The starting design is an antibody Fv modelled against a phage tail assembly protein from Pasteurellaceae. Its heavy chain (HC) supplies most of the interface, with the light chain (LC) at the edge.

Target: MANAAQQVLTNLRVQTTYKLQYPIALPDGRVIETLDVRRPKGKDFRLLDEKGFDPEKDGVKILRFYIQQLTTLVPEDIDELDAADIKGLNNLLEDMLIEGKSDK

Starting design: VH: QVQLVQSGAEVKKPGSSVKVSCKASGGSIRYQLISWVRQAPGQGLEWMGWILLALLKINYAQKFQGRVIITADESSNTAYMELNSLKSEDTAVYYCAKIQKVIDEDDESNSDGFILIWGQGTMVTVSS VL: DIVLTQTPLSLPVSLGDQASISCRSSQSLLDSNGNNQLHWYLQKPGQSPKLLIYKASNRLSGVPDRFSGSGSGTDFTLKISRVEAEDLGVYFCSQGLRRSPITFGAGTKLELK

The predicted pose of the binder on its target:
């Protein structure tokens, strides 16, 4: 069940919902089946730049940075994500940034 | 309309390097997924790698790993592909291309086509 | 890597003929939304490739209706109902499902007999 802050974000249509292929269990007994992923903002890119990550070496760290910035997952929850969902979230982030043009 | 304009043709000797530029207009390169693809004379298309600067993500084709360096510079709005240790078989037209969604407003599945928008190409000739 | 196999590699035609080009993928190109991420490009001599058909069957605006695409999963076809001179060139299928790597068919050269 989404908390009030996540519900406000969904109602403003500033985020995308990702369905986990392999749901994760939280310590309190809840099971996460979906994640709400916020669109990146200029501040997120600035914070990323300030980390000084090496894109050739730090790909995992960069992705974890974005998951932590753009979802409500804490680092311990991120550690429980299946590899297929890490790949799916990576693809979602790329797709969020790709420019769309109407064919009409 | 984002346009990609590439640097001019180059003639190189074996063992040297080439750096091809790809300048974007109509949008910031930071947010563009820029691919590099080459085509040897009379041959098919061969993907080399891509960069998405906004996510600090670079991917290289296995064949070119260790010889190709892909970068992008937001201040000049330009992506670059550098290929080292050139051989005669590296003679090709080198393209940059951006990935773009094509949105079908009639599509009930809420899905997009992920297509390439190509630059004009840069001929690189490697000969003794 | 997803391998795309085009047949034929060369297709000699007379103007007005129907042309049919096949693209077979080593893996299904259906994405999680049920869309076939298979696209067709035409490359005329001395030019960069230009999109004709996206998602297997969707004709890009401005592409003549003599072009049609069909197929799903692993088997795809591009048809030209009546070949015109401006249709000559090399046709490539391309998959958009996996971007690392992006892969292409070897091309089919449509040329006059």
């Amino acid at each position: 069940m989404a908390n009030a802050a996540q519900q406000v974000l969904t109602n403003l249509r500033v985020q995308t919902t990702y369905k986990l292929q392999y749901p994760i269990a939280l310590p309190d007994g809840r099971v996460i089946e979906t994640l709400d992923v916020r669109r990146p903002k200029g501040k997120d890119f600035r914070l990323l730049d300030e980390k000084g990550f090496d894109p050739e070496k730090d790909g995992v760290k960069i992705l974890r940075f974005y998951i932590q910035q753009l979802t409500t997952l804490v680092p311990e929850d991120i550690d429980e994500l299946d590899a297929a969902d890490i790949k799916g979230l990576n693809n979602l982030l790329e797709d969020m940034l790709i420019e769309g043009k109407s064919d009409k | 309309q984002v346009q990609l304009v590439q640097s001019g043709a180059e003639v190189k000797k074996p063992g040297s390097s080439v750096k091809v530029s790809c300048k974007a207009s109509g949008g910031s390169i930071r947010y563009q997924l820029i691919s590099w693809v080459r085509q040897a004379p009379g041959q098919g298309l061969e993907w080399m790698g891509w960069i998405l600067l906004a996510l600090l993500k670079i991917n290289y084709a296995q064949k070119f790993q260790g010889r190709v360096i892909i970068t992008a510079d937001e201040s000049s709005n330009t992506a670059y592909m550098e290929l080292n240790s050139l051989k005669s078989e590296d003679t090709a037209v080198y393209y940059c291309a951006k990935i773009q969604k094509v949105i079908d407003e009639d599509d009930e599945s809420n899905s997009d086509g992920f297509i390439l928008i190509w630059g004009q190409g840069t001929m690189v000739t490697v000969s003794s | 890597d997803i391998v795309l196999t085009q047949t034929p590699l060369s297709l000699p035609v007379s103007l007005g003929d129907q042309a049919s080009i096949s693209c077979r993928s080593s893996q299904s190109l259906l994405d999680s939304n049920g869309n076939n991420q298979l696209h067709w490009y035409l490359q005329k001599p001395g030019q960069s490739p230009k999109l004709l058909i996206y998602k297997a069957s969707n004709r890009l605006s401005g592409v003549p209706d003599r072009f049609s695409g069909s197929g799903s999963g692993t088997d795809f076809t591009l048809k030209i109902s009546r070949v015109e001179a401006e249709d000559l060139g090399v046709y490539f299928c391309s998959q958009g499902l996996r971007r690392s790597p992006i892969t292409f068919g070897a091309g089919t050269k449509l040329e006059l007999k």

All structures and outcomes here are computed predictions, untested by experiment. Numbering is sequential along each chain, and residues without an HC or LC label belong to the target.

CDR-H2 rests against the target's helices, with HC L55 touching Y66, L93, E94 and L97. In CDR-H1, HC Y31 lies on F45 and HC R30 pairs with D49. CDR-H3 forms backbone hydrogen bonds along the target's C-terminal tail.

## Variant 1: three heavy-chain loops

With HC Y31R, L55F and E108Y, the design ranks far higher and becomes the baseline. HC R31 keeps the F45 contact and adds hydrogen bonds to the backbone of M96, L97 and E99. Arginine suits such a helix end, where carbonyls are exposed. The larger ring of HC F55 reaches I62, L63 and N90, while HC Y108 hydrogen-bonds to R39, which the glutamate did not engage. Any of these may contribute.

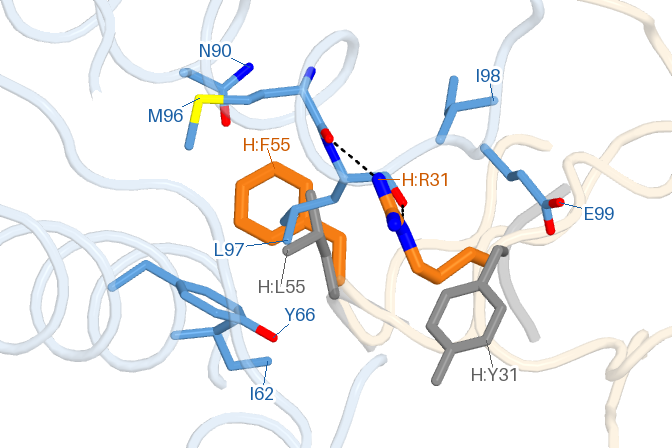
HC L55F and Y31R near I62, Y66, M96 and L97, with old side chains gray, new ones orange and target residues blue. The close-ups each come from a single predicted structure, whose polar contacts are dashed; some don't hold up in repeat predictions, and the text doesn't count them.

## Variant 2: CDR-H1 and CDR-H3

HC R30A, L33P and V102S rank far lower, and no reliable complex is predicted. Alanine cannot keep the salt bridge from HC R30 to D49. Proline may distort the loop where HC L33 meets I98, and serine replaces a valine resting on D103.

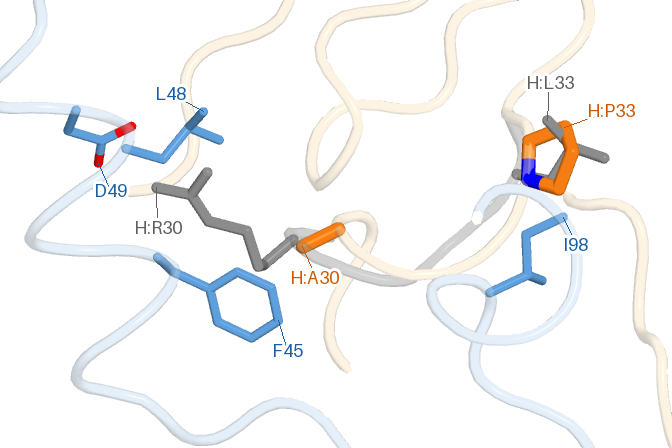
HC R30A and L33P laid onto the earlier pose, near F45, D49 and I98.

## Variant 3: CDR-H2 and CDR-L3

HC L52V with LC R98Y and R99S is expected to reduce affinity greatly. Both arginines pair with D95 in the baseline, and LC R99 also with E94. Their neutral replacements lose these salt bridges, the shorter HC V52 leaves I98, and the pose shifts. This acidic helix face appears to favor positive partners.

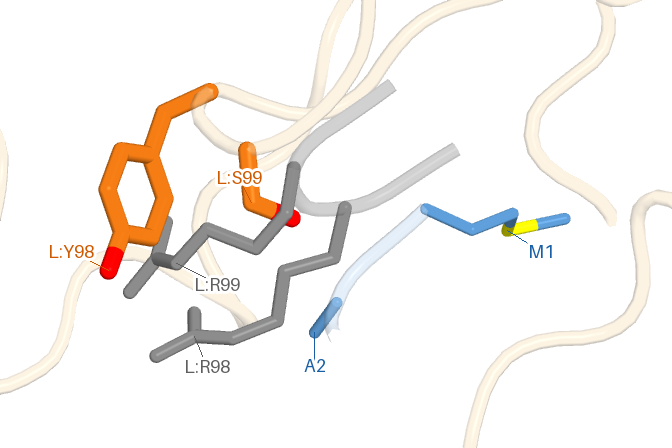
LC R99S and R98Y, with the old binder laid onto the new pose, near M1 and A2.

## Variant 4: hydrophobic side chains

The predicted effect of HC L33V, F55M and I58Y is strongly negative. HC V33 still touches I98, and HC Y58 settles against P55. Flexible HC M55, however, gives up the ring's contacts with I62, L63, Y66 and N90, a plausible cost. Elsewhere, LC R99 loses D95.

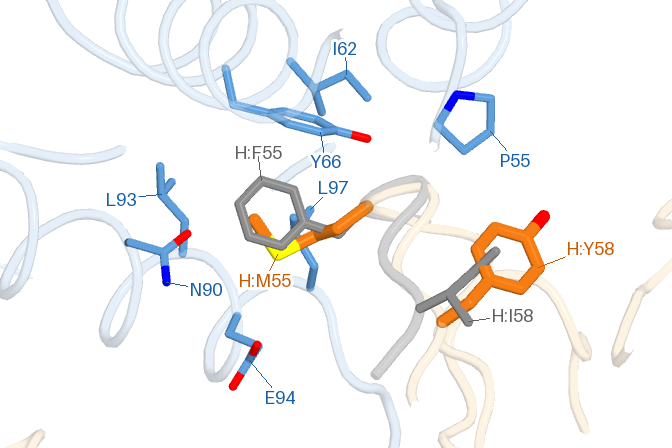
HC F55M and I58Y among P55, I62, Y66 and L97.

## Variant 5: CDR-H2 and CDR-H3

HC F55R, K101R and S109N rank far worse, leaving the pose uncertain. Arginine at HC 55 would put a charge in a largely hydrophobic pocket, the likeliest problem. The other mutations alter a lysine lying on I98 and a serine grazing L92 and D95.

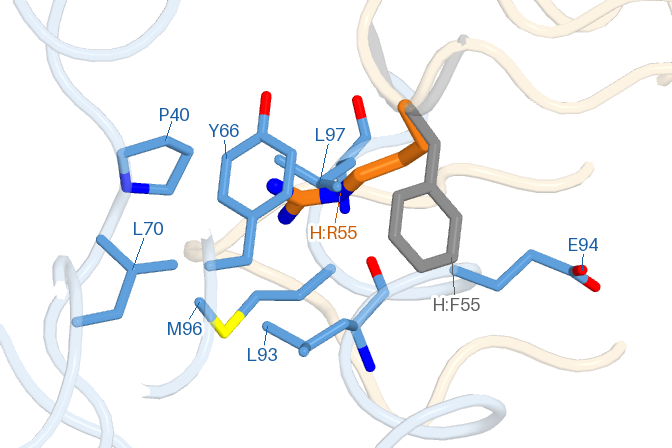
HC F55R laid onto the earlier pose, near Y66, L93 and L97.

## Variant 6: charged side chains

For HC L56R, Q100R and E105D, predicted binding is much reduced. HC R56 gains a salt bridge to D49 and still touches L48, P55 and I62, but loses F53. HC R100 reaches D103, and HC D105 only brushes K104. The contacts do not explain so large a drop, though charge may be costly in the leucine's nonpolar site.

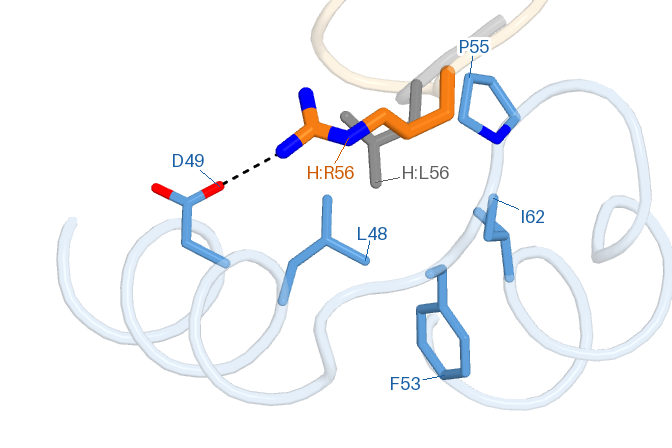
HC L56R beside L48, D49, F53, P55 and I62.

## Variant 7: CDR-H2 and CDR-L3

HC F55Y with LC R98Y and R99T ranks far lower, without a dependable pose. The added hydroxyl may fit poorly in the pocket by Y66. However, the arginines facing E94 and D95 are also removed, as in variant 3, so the tyrosine cannot be judged alone.

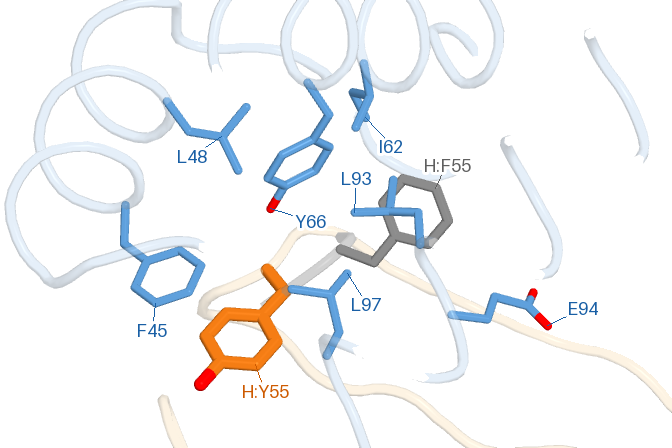
HC F55Y among I62, Y66, L93 and L97.

## Variant 8: along CDR-H3

HC D104N, S109N and F114Y are expected to enhance affinity, and this variant becomes the baseline. The longer amide of HC N109 hydrogen-bonds to N91. HC Y114 touches D103 and hydrogen-bonds to it, where phenylalanine had no lasting contact. HC 104 stays unengaged, though shedding its charge may help near an acidic surface. HC S111 also gains a hydrogen bond to D95, and HC Y108 now lies on L92.

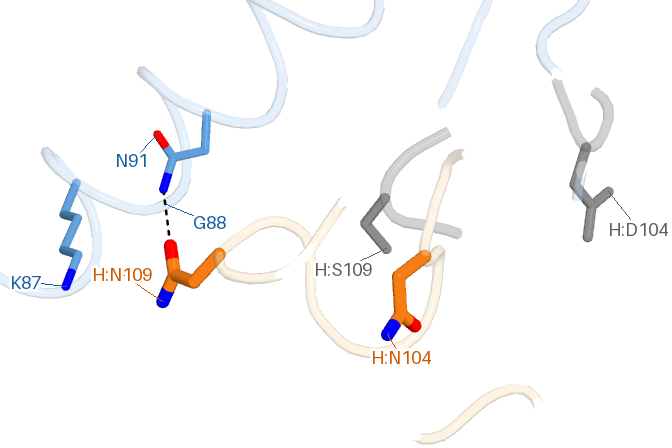
HC S109N and D104N, with the old binder laid onto the new pose, near K87, G88 and N91.

## Variant 9: CDR-H1 and CDR-H3

HC S28T, R31S and Y114N rank far worse than the new baseline. HC S31 retains the backbone pairing with E99 but loses the arginine's packing and its bonds to M96 and L97. HC N114 no longer reaches D103, and HC T28 loses a faint touch on E99. Reach probably matters at HC 31 and 114.

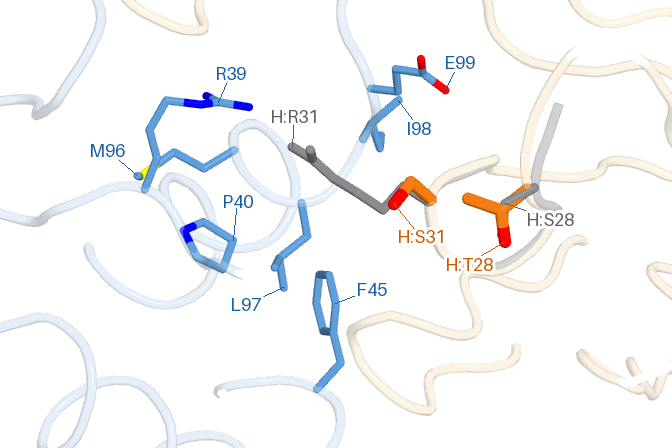
HC R31S and S28T near F45, M96, L97 and E99.

## Variant 10: nonpolar replacements

Predicted binding is sharply reduced by HC R30W, Y108P and S111I. HC W30 still rests on F45 but cannot form the salt bridge with D49. HC P108 leaves N91 and L92, and HC I111 touches D95 without serine's hydrogen bond. Nonpolar packing seems a poor substitute for these polar pairings.

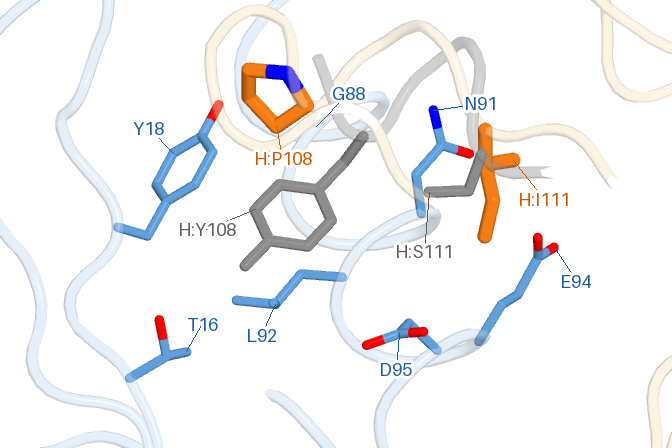
HC Y108P and S111I near N91, L92 and D95.

## Variant 11: both chains

HC F55I and K101H with LC N35R rank lower. HC I55 keeps Y66, E94 and L97 but loses I62, L63, N90 and L93. HC H101 trades lysine's salt bridge with D95 for a hydrogen bond. LC R35 moves from the K104 backbone to a salt bridge with D103, apparently too little to compensate.

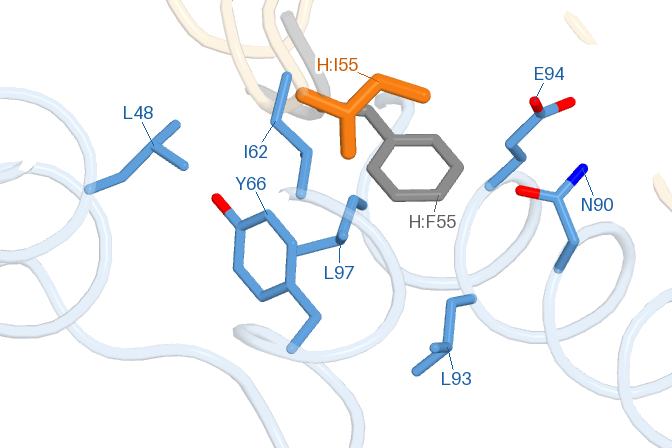
HC F55I among I62, Y66, N90, L93 and L97.

## Variant 12: three heavy-chain loops

HC Q32F, F55L and V102A have a strongly negative predicted effect. Restoring leucine at HC 55 sheds the same contacts as isoleucine, again suggesting an underfilled pocket. HC A102 loses valine's packing on D103 and K104, while HC F32 firms up a marginal contact with E99.

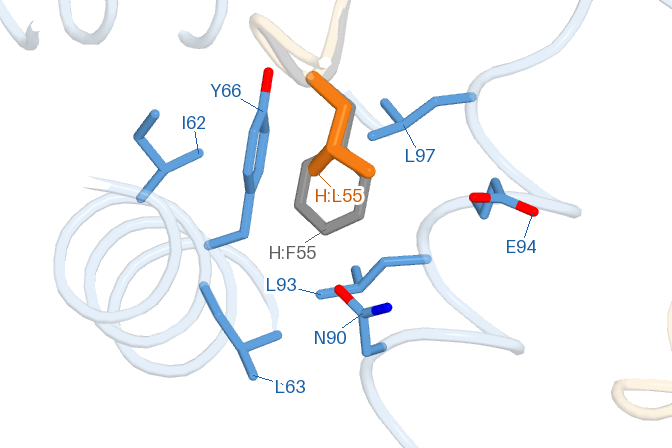
HC F55L among I62, L63, Y66 and L97.

## Variant 13: CDR-H1 and CDR-H3

With HC Q32G, L33F and I103W, the design ranks far lower and has no trustworthy pose. Large rings may crowd sites where HC L33 meets I98 and HC I103 meets D95 and S102. Glycine, replacing a glutamine that skims E99, may loosen CDR-H1.

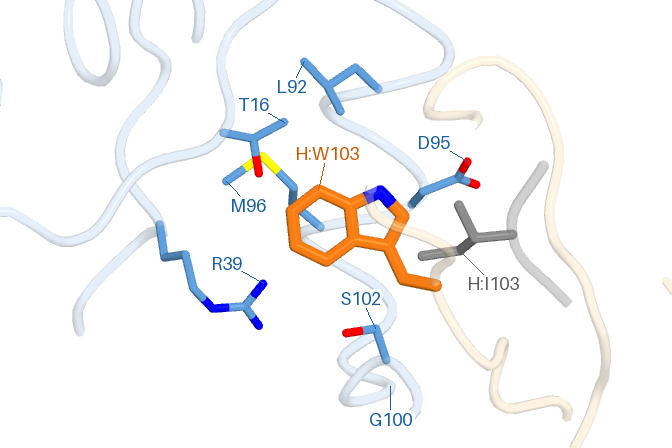
HC I103W near L92, D95, M96 and S102.

## Variant 14: CDR-H2 and CDR-H3

HC A54V, K101H and Y108V are expected to reduce affinity substantially, and the complex is not reliably placed. Histidine at HC 101 allows a pose in variant 11, which casts suspicion on the valines. One adds bulk where HC A54 sits against F45 and Y66; the other removes the ring covering N91 and L92.

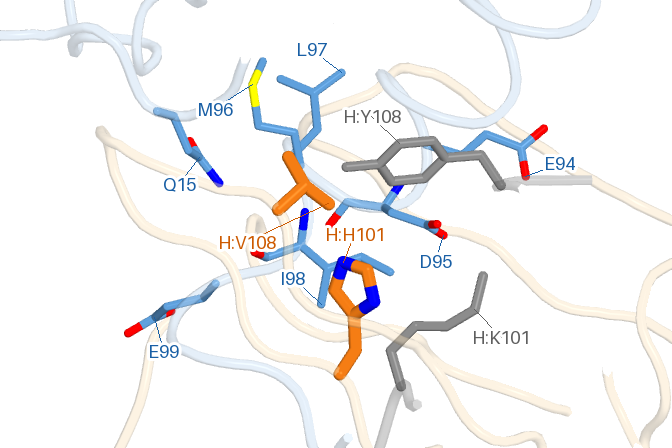
HC Y108V and K101H laid onto the earlier pose, near E94, D95 and I98.

## Variant 15: CDR-H2 and CDR-H3

HC L52R, A54Y and I103L rank far worse, again without a clear pose. Arginine brings charge to a leucine site on E94 and I98, and tyrosine may overfill the space beside F45. Leucine changes the branching of HC 103 against D95 and S102. Their separate effects are unknown.

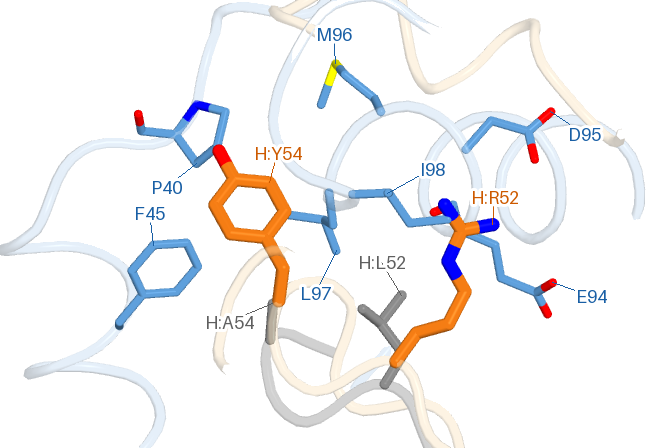
HC A54Y and L52R laid onto the earlier pose, near F45, E94 and I98.

## What the predictions favor

Variant 8 is the best design overall and ranks far above the start. It carries HC Y31R, L55F, D104N, E108Y, S109N and F114Y.

Final design: VH: QVQLVQSGAEVKKPGSSVKVSCKASGGSIRRQLISWVRQAPGQGLEWMGWILLAFLKINYAQKFQGRVIITADESSNTAYMELNSLKSEDTAVYYCAKIQKVINEDDYNNSDGYILIWGQGTMVTVSS VL: DIVLTQTPLSLPVSLGDQASISCRSSQSLLDSNGNNQLHWYLQKPGQSPKLLIYKASNRLSGVPDRFSGSGSGTDFTLKISRVEAEDLGVYFCSQGLRRSPITFGAGTKLELK

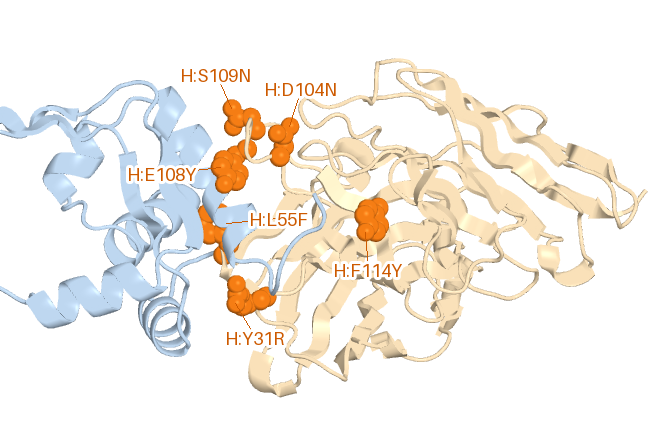
The whole final complex, with the target pale blue, the binder pale orange and side chains differing from the start as orange spheres.

Because mutations come in groups, each positional preference is an inference. The predictions favor phenylalanine at HC 55, filling the pocket lined by I62, L63, Y66, L93 and L97. Around it they favor a small HC A54 and leucines at HC 33, 52 and 56. HC R31 supplies a long hydrogen-bond donor for the backbone of M96 and L97.

The acidic surface calls for positive partners: HC R30 for D49, and HC K57, HC K101 and LC R99 for E94 and D95. CDR-H3 is favored with backbone pairing to the tail, tyrosines at HC 108 and 114, and neutral polar groups at HC 109 and 111 facing N91 and D95.

The models argue against shrinking or charging HC 55, adding bulk at HC 54, shortening HC 31 and removing the arginines that face acidic residues. A new salt bridge elsewhere does not by itself ensure better predicted binding.